# Designing a minibinder against a ricin B lectin domain

A tyrosine marks this site on the ricin B lectin domain-containing protein from Methylorubrum rhodinum, offering its backbone for strand pairing and its ring for side-chain packing. Nothing here was assayed: all structures and effects on binding are a model's predictions.

Target sequence: MYYAIECLATTGSQEKLYVTDSYPELTGTTKQGGQFRSSQLWQALYNPNSGGVSLRNKESGNLIAVPAGNNPALLVPNTIENQNKLPDPSAVLNIVGNDPEGYRIVRGLQDQDNNLDLAGNLPYADGVRILFWTWQNDANYKWKFIDVEA

Starting 65-residue minibinder: MVSKRFRRKVEKEAEEVAEELRKEYPEVRVELEEFSDRSIVVKIFDKNGELLYGVVLFEEPGGED

Here is the predicted structure of the unmutated complex.
Amino acid sequence: MYYAIECLATTGSQEKLYVTDSYPELTGTTKQGGQFRSSQLWQALYNPNSGGVSLRNKESGNLIAVPAGNNPALLVPNTIENQNKLPDPSAVLNIVGNDPEGYRIVRGLQDQDNNLDLAGNLPYADGVRILFWTWQNDANYKWKFIDVEA
Amino acid sequence: MVSKRFRRKVEKEAEEVAEELRKEYPEVRVELEEFSDRSIVVKIFDKNGELLYGVVLFEEPGGED
Repeated sequence: MYYAIECLATTGSQEKLYVTDSYPELTGTTKQGGQFRSSQLWQALYNPNSGGVSLRNKESGNLIAVPAGNNPALLVPNTIENQNKLPDPSAVLNIVGNDPEGYRIVRGLQDQDNNLDLAGNLPYADGVRILFWTWQNDANYKWKFIDVEA
Repeated sequence: MVSKRFRRKVEKEAEEVAEELRKEYPEVRVELEEFSDRSIVVKIFDKNGELLYGVVLFEEPGGED
């Protein structure tokens, strides 16, 4: 099961932005041609030791990881062959929210002050960098997980 | 609480994975738990209690394509 992860905030022309592995950067990119690219698709892996979640990219296998402090999100390689091995602790996330429209908050399990968000302010551009940053109750911090059958 | 429709979807998908795993692991145990806000964790264990497969599935309000 793979997810496209859609931001509530959009581009200036109201295009949706999806979490994308643009290694070495995590970026928000638009959907092109009515289909998601593999770099825009993520699997939510359960970590049995911590009860947290890692987001693994379909194309690269990289995990989203939380940087030190307010900084751009990291992409770390996942070489783990089974889910009982601990990933890097910075790659273990807490995904929360019971919003009726389905938007959730993505933050570090151990660094709960750092939240996944689009960099800067409206209007956002295709290719905008994604950060982990101190919480603000704004659209660029809110993410919908859209089921995309592989 | 997740909807019954979402739970049945998750059960179907979990069983499909379990059937594939049974080709290599003849005894598997499937657990579904409501995980957090409108989500289910699927855990599939081998006979020794080792986790073979663990994913979180998120319910999307009315958003199935």

That tyrosine is target Y46. The binder's third strand ran alongside it, with G54 and V56 hydrogen bonding to the backbones of target Y46 and A44. Further along, binder F58 sat in a pocket formed by target Y3, A44, I95, R104 and F145, while the binder's helix lay near the target's termini. Each trial was built on and compared with the best design so far, called the reference. All substitutions were in the binder.

## The pairing strand and its neighboring loops

Trial 1 combined F35Y and E59Q, and predicted binding was improved. The loop residue at 35 still lay against target Y46 and V53, but as tyrosine it also touched target G51 and hydrogen bonded to its backbone. Q59 kept the backbone hydrogen bond to target R104 while shedding a negative charge, and binder R38 gained a salt bridge to target D99. The added hydroxyl is a plausible explanation, though neither substitution was tested alone. Both were carried forward.

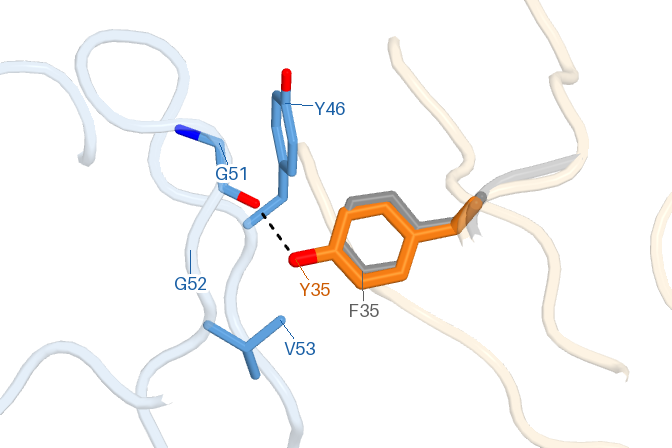
F35Y beside target Y46, G51 and V53, with the old side chain in gray, the new one in orange and target residues in blue. Throughout, dashed lines are the polar contacts of just the one model drawn; the text goes by what most predictions agree on, which may be fewer bonds.

In trial 2, V56M with F58Y was computed to be unfavorable. Y58 met the same pocket residues as phenylalanine. M56 preserved the strand pairing but lost contact with target Y46, and binder Y35 no longer rested against the target. Valine's short, branched side chain favors strands and may also have fitted better beside Y35 than flexible methionine.

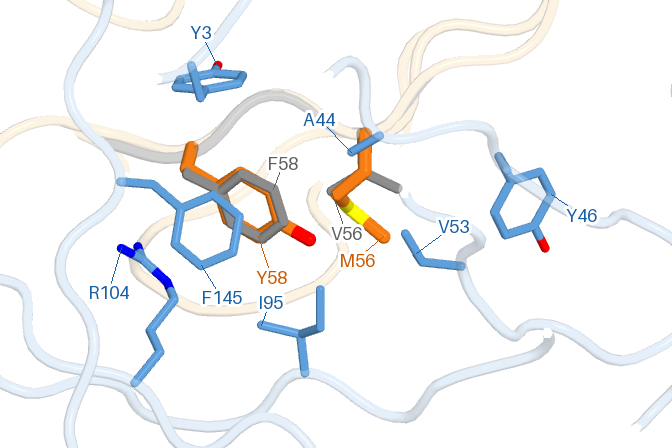
F58Y and V56M with target Y3, A44, Y46, V53, I95 and F145.

Trial 3 introduced L57F and E60W, which reduced predicted binding. On the pairing strand, F57 touched target M1 but gave up leucine's contact with target Y3. In the following loop, W60 stayed against target I146 but lost glutamate's packing and hydrogen bond to the backbone of target D147. The larger aromatic side chains found no new partners to compensate.

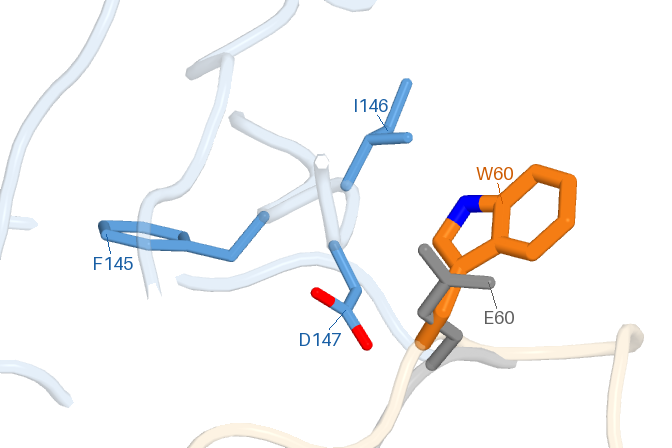
E60W near target F145, I146 and D147.

With K43V and F58P, the trial 4 design was less likely to bind, by the model. V43, on the second strand, still reached target Y46. P58 kept the backbone hydrogen bond to target Y3 but no longer touched target A44 or I95, suggesting that its small ring underfilled the pocket. Binder Y35 also lost its hydrogen bond and its contact with target Y46.

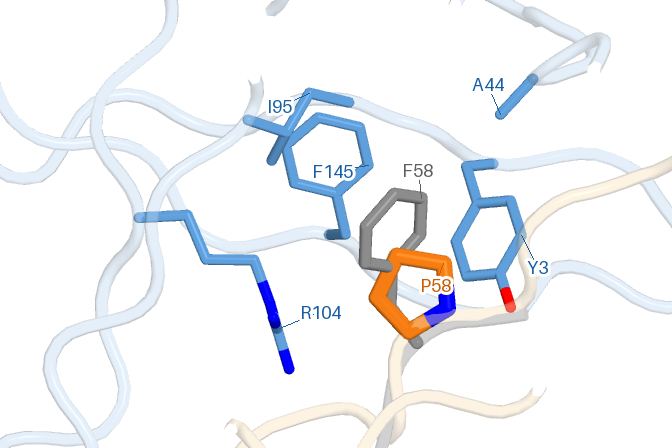
F58P among target Y3, A44, I95, R104 and F145.

Trial 5 paired F58R with P61S, and predicted binding was greatly reduced. The model could not place the binder reliably, so the new contacts are unknown. Previously, F58 had occupied the pocket and P61 had rested on target G102. Putting a positive charge into a mostly nonpolar pocket beside target R104 was probably costly, and losing proline may have loosened the loop.

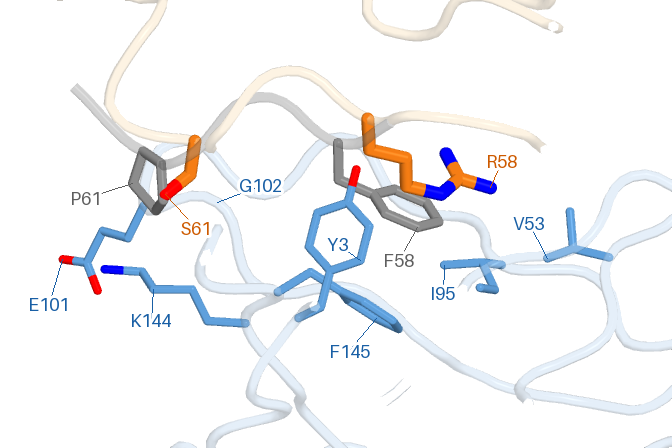
F58R and P61S with target Y3, I95, G102, K144 and F145.

Y53L and V56Y, both on the pairing strand, reduced predicted binding in trial 6. Position 53 only grazed the target before and after. Y56 retained valine's contacts and added a hydrogen bond to the backbone of target G51, but binder Y35 lost its own bond there, along with some packing. The two tyrosines appeared to compete for one spot.

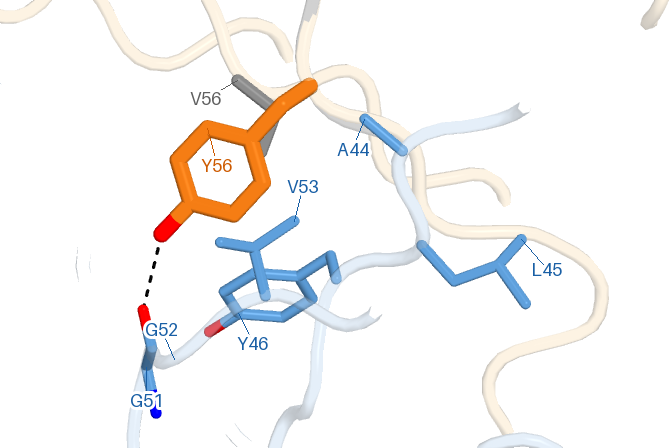
V56Y beside target A44, Y46, G51 and V53.

Trial 7, G54R with F58Y, was computed to be strongly unfavorable. No dependable bound arrangement emerged. Since F58Y had remained in the pocket in trial 2, suspicion falls mainly on G54R. Glycine's backbone had bonded to target Y46 and Q83, and such a close approach may leave no room for a long side chain.

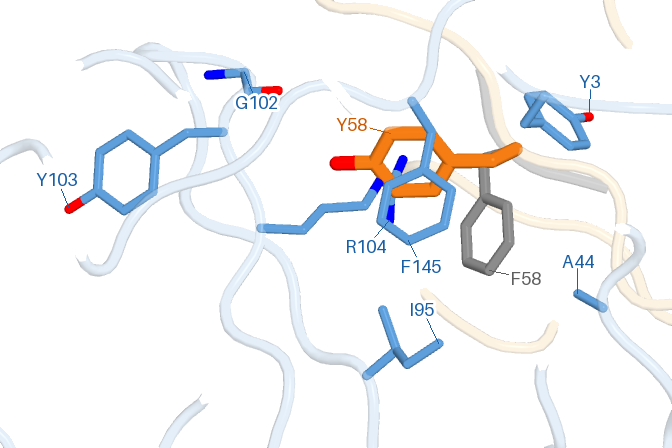
F58Y laid onto the earlier design's pose, with target Y3, A44, I95, R104 and F145.

Trial 8 tested L51W and V56L, and the model rated binding less likely. The loop tryptophan kept leucine's contact with target P48 and also reached target Y46, whereas L56 lost its contact with that tyrosine. Binder R38 lost its salt bridge to target D99 too. Added bulk at the rim apparently did not offset the losses elsewhere.

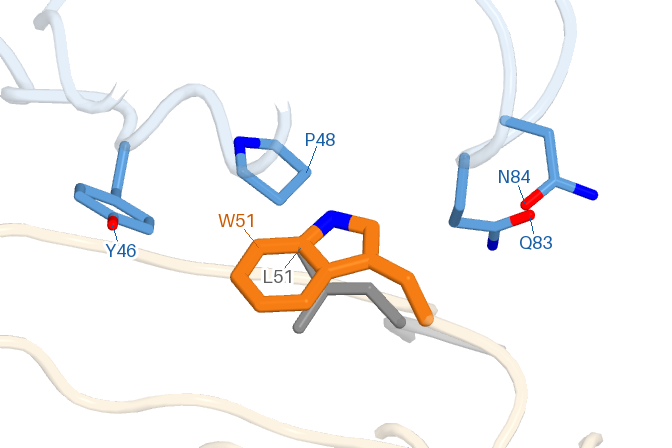
L51W near target Y46, P48, Q83 and N84.

F58K and P61G, in trial 9, sharply reduced predicted binding. As in trial 5, the binder's position was too uncertain to read contacts from. Lysine again replaced the pocket's aromatic ring with a positive charge, while glycine made the loop more flexible. Both trials also removed P61, so the charge cannot take all the blame.

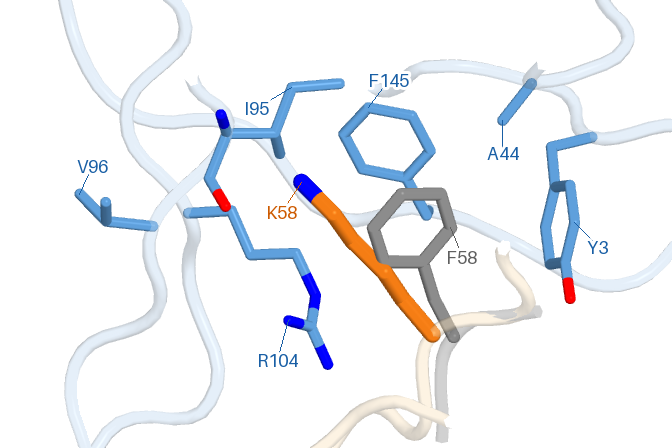
F58K laid onto the earlier design's pose, among target Y3, A44, I95, R104 and F145.

## The helix and the strands beside it

Trial 10 brought in E13Y and L57G, a pair computed to be favorable. On the helix, E13 had touched target M1 while sitting close to the like charges of target D147 and E149. Tyrosine removed that likely repulsion, kept the packing and hydrogen bonded to the backbone of M1. G57 gave up most of leucine's contact with target M1 and Y3, but binder V10 now reached M1, and binder Y53 bonded to target Q43. Glycine may have made room or simply been tolerated. Both substitutions entered the reference.

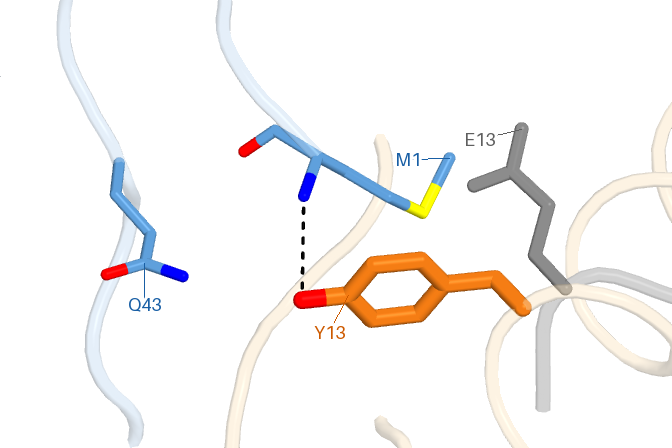
E13Y with target M1 and Q43.

In trial 11, K43R and V55N made binding far less likely, by the model. The binder shifted on the target: R43 held no stable contact where lysine had lain against target Y46, and N55 left target Q43 and only brushed target P48. Binder D37 also came away from target G97. Asparagine suits strands less well than valine and may have unsettled the pairing, though arginine could have contributed.

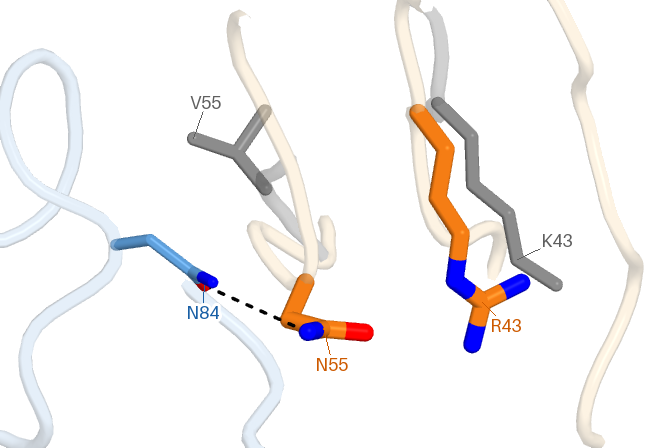
V55N and K43R near target N84, with the old binder laid onto the new pose.

## The rim and the pocket

Trial 12 combined D37S with V55L, and predicted binding was reduced. In its loop, S37 traded a hydrogen bond to the backbone of target G97 for one to target D99, keeping its backbone bond to target R104. L55 retained contact with target Q43 and added target M1. The exchanged bond may have been poorer, or the strand may prefer valine, but the contacts do not settle it.

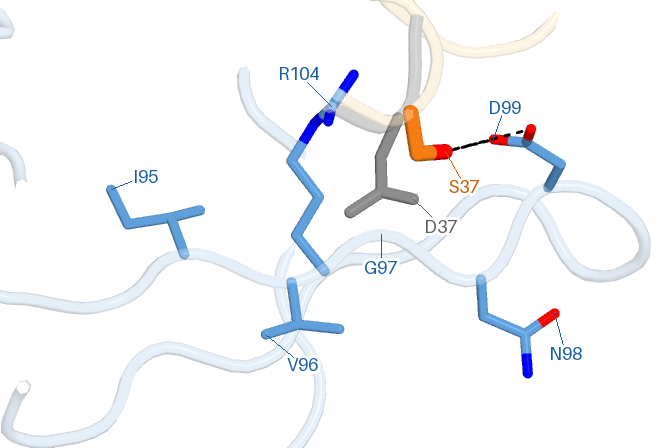
D37S beside target G97, D99 and R104.

For F6L and Q59H in trial 13, the computed effect was strongly unfavorable. Helix residue F6 had only skimmed target M1 and Y3, and leucine still skimmed Y3. H59 kept the backbone bond to target R104, while binder E60 lost its packing against target I146. These small changes do not explain so large a drop.

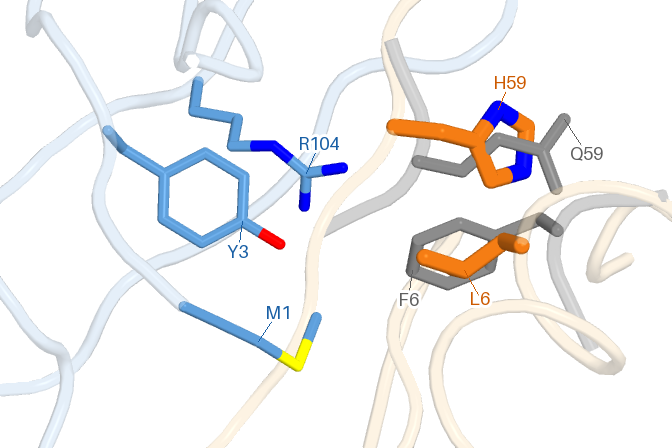
Q59H and F6L with target M1, Y3 and R104.

Trial 14 carried V10N and R38Q and reduced predicted binding. On the helix, N10 made only faint contact with target M1, whose nonpolar side chain probably suited valine better. Loop residue Q38 kept its backbone bond to target R104 and gained a hydrogen bond to target D99, although it removed a positive charge near that acid.

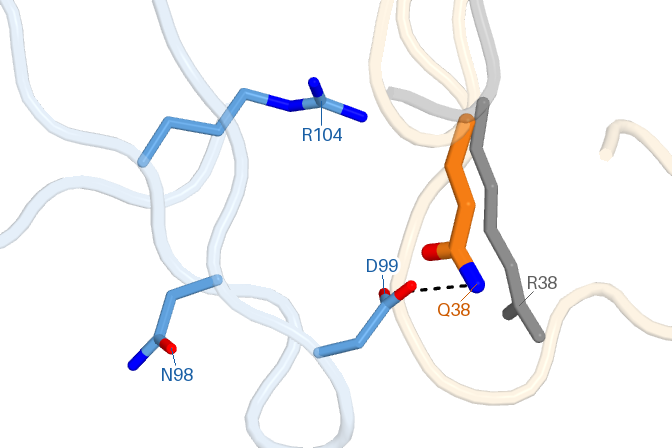
R38Q near target N98, D99 and R104.

V41M and L51Y left the trial 15 design less likely to bind, by the model. M41, on the second strand, touched target Y46 as valine had. Y51 gained packing with Y46 and a hydrogen bond to its backbone, but lost leucine's links to target Q83 and N84. Binder Y35 meanwhile lost its contacts with target Y46, G51 and V53, suggesting that the larger residues crowded it out.

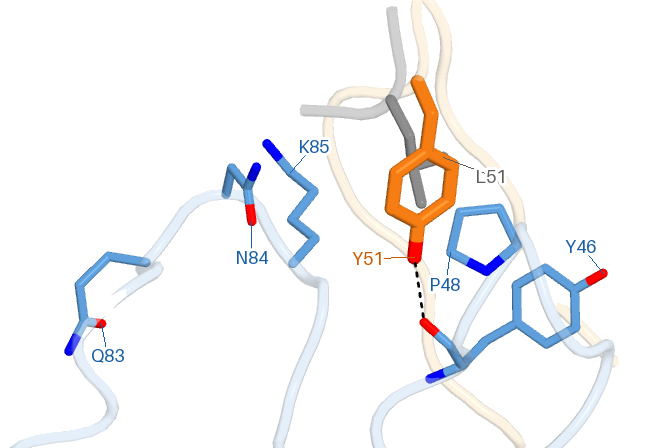
L51Y among target Y46, P48, Q83 and N84.

Trial 16 joined V55Y to F58Y and was computed to be unfavorable. Y55 lay against target M1 instead of target Q43, while Y58 again reproduced phenylalanine's contacts. Burying a hydroxyl without a partner could carry a cost, but F58Y was never tested alone.

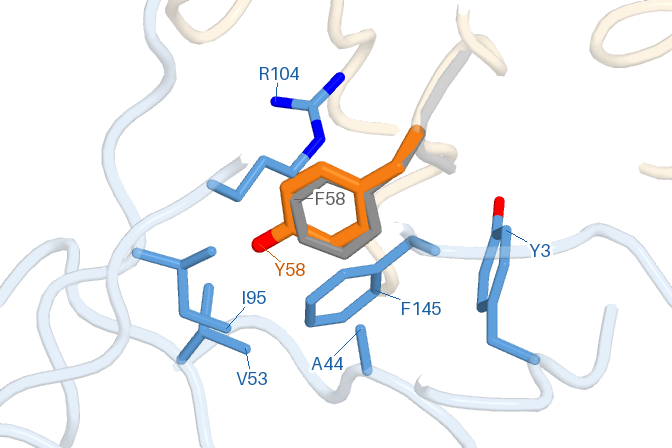
F58Y with target Y3, A44, I95, R104 and F145.

## What this target wants from a binder

The best design came from trial 10 and carried E13Y, F35Y, L57G and E59Q. Its predicted binding was greatly improved over the start, and its interface was modelled with confidence.

Final sequence: MVSKRFRRKVEKYAEEVAEELRKEYPEVRVELEEYSDRSIVVKIFDKNGELLYGVVGFQEPGGED

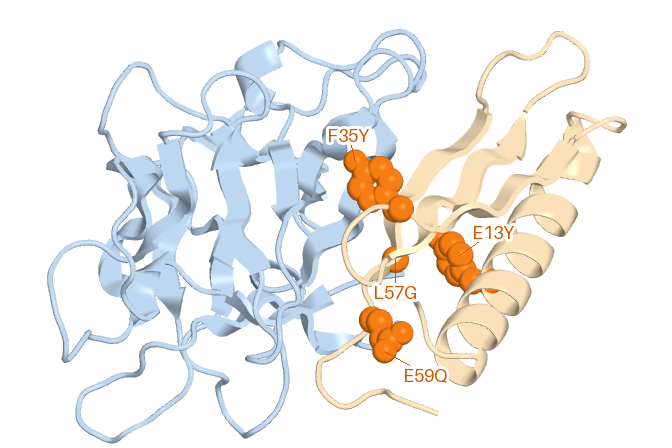
The final complex, with the target in pale blue, the binder in pale orange and side chains that differ from the start as orange spheres.

The predictions favored a binder strand paired with target A44 and Y46, with glycine at 54, compact valines at 55 and 56, and phenylalanine at 58 in the pocket between target Y3, I95 and F145. Around that core, they favored a tyrosine at binder position 35 reaching the backbone of target G51, a neutral aromatic at 13 and a small nonpolar residue at 10 against target M1, and binder D37 and E60 bonded to the target's backbone.

Designs fared worse in the model with a positive charge or proline at 58, a long side chain at 54, asparagine at 55, or extra bulk around target Y46, where new contacts often came at the expense of binder Y35. Because substitutions always came in pairs, each single-position preference remains an inference.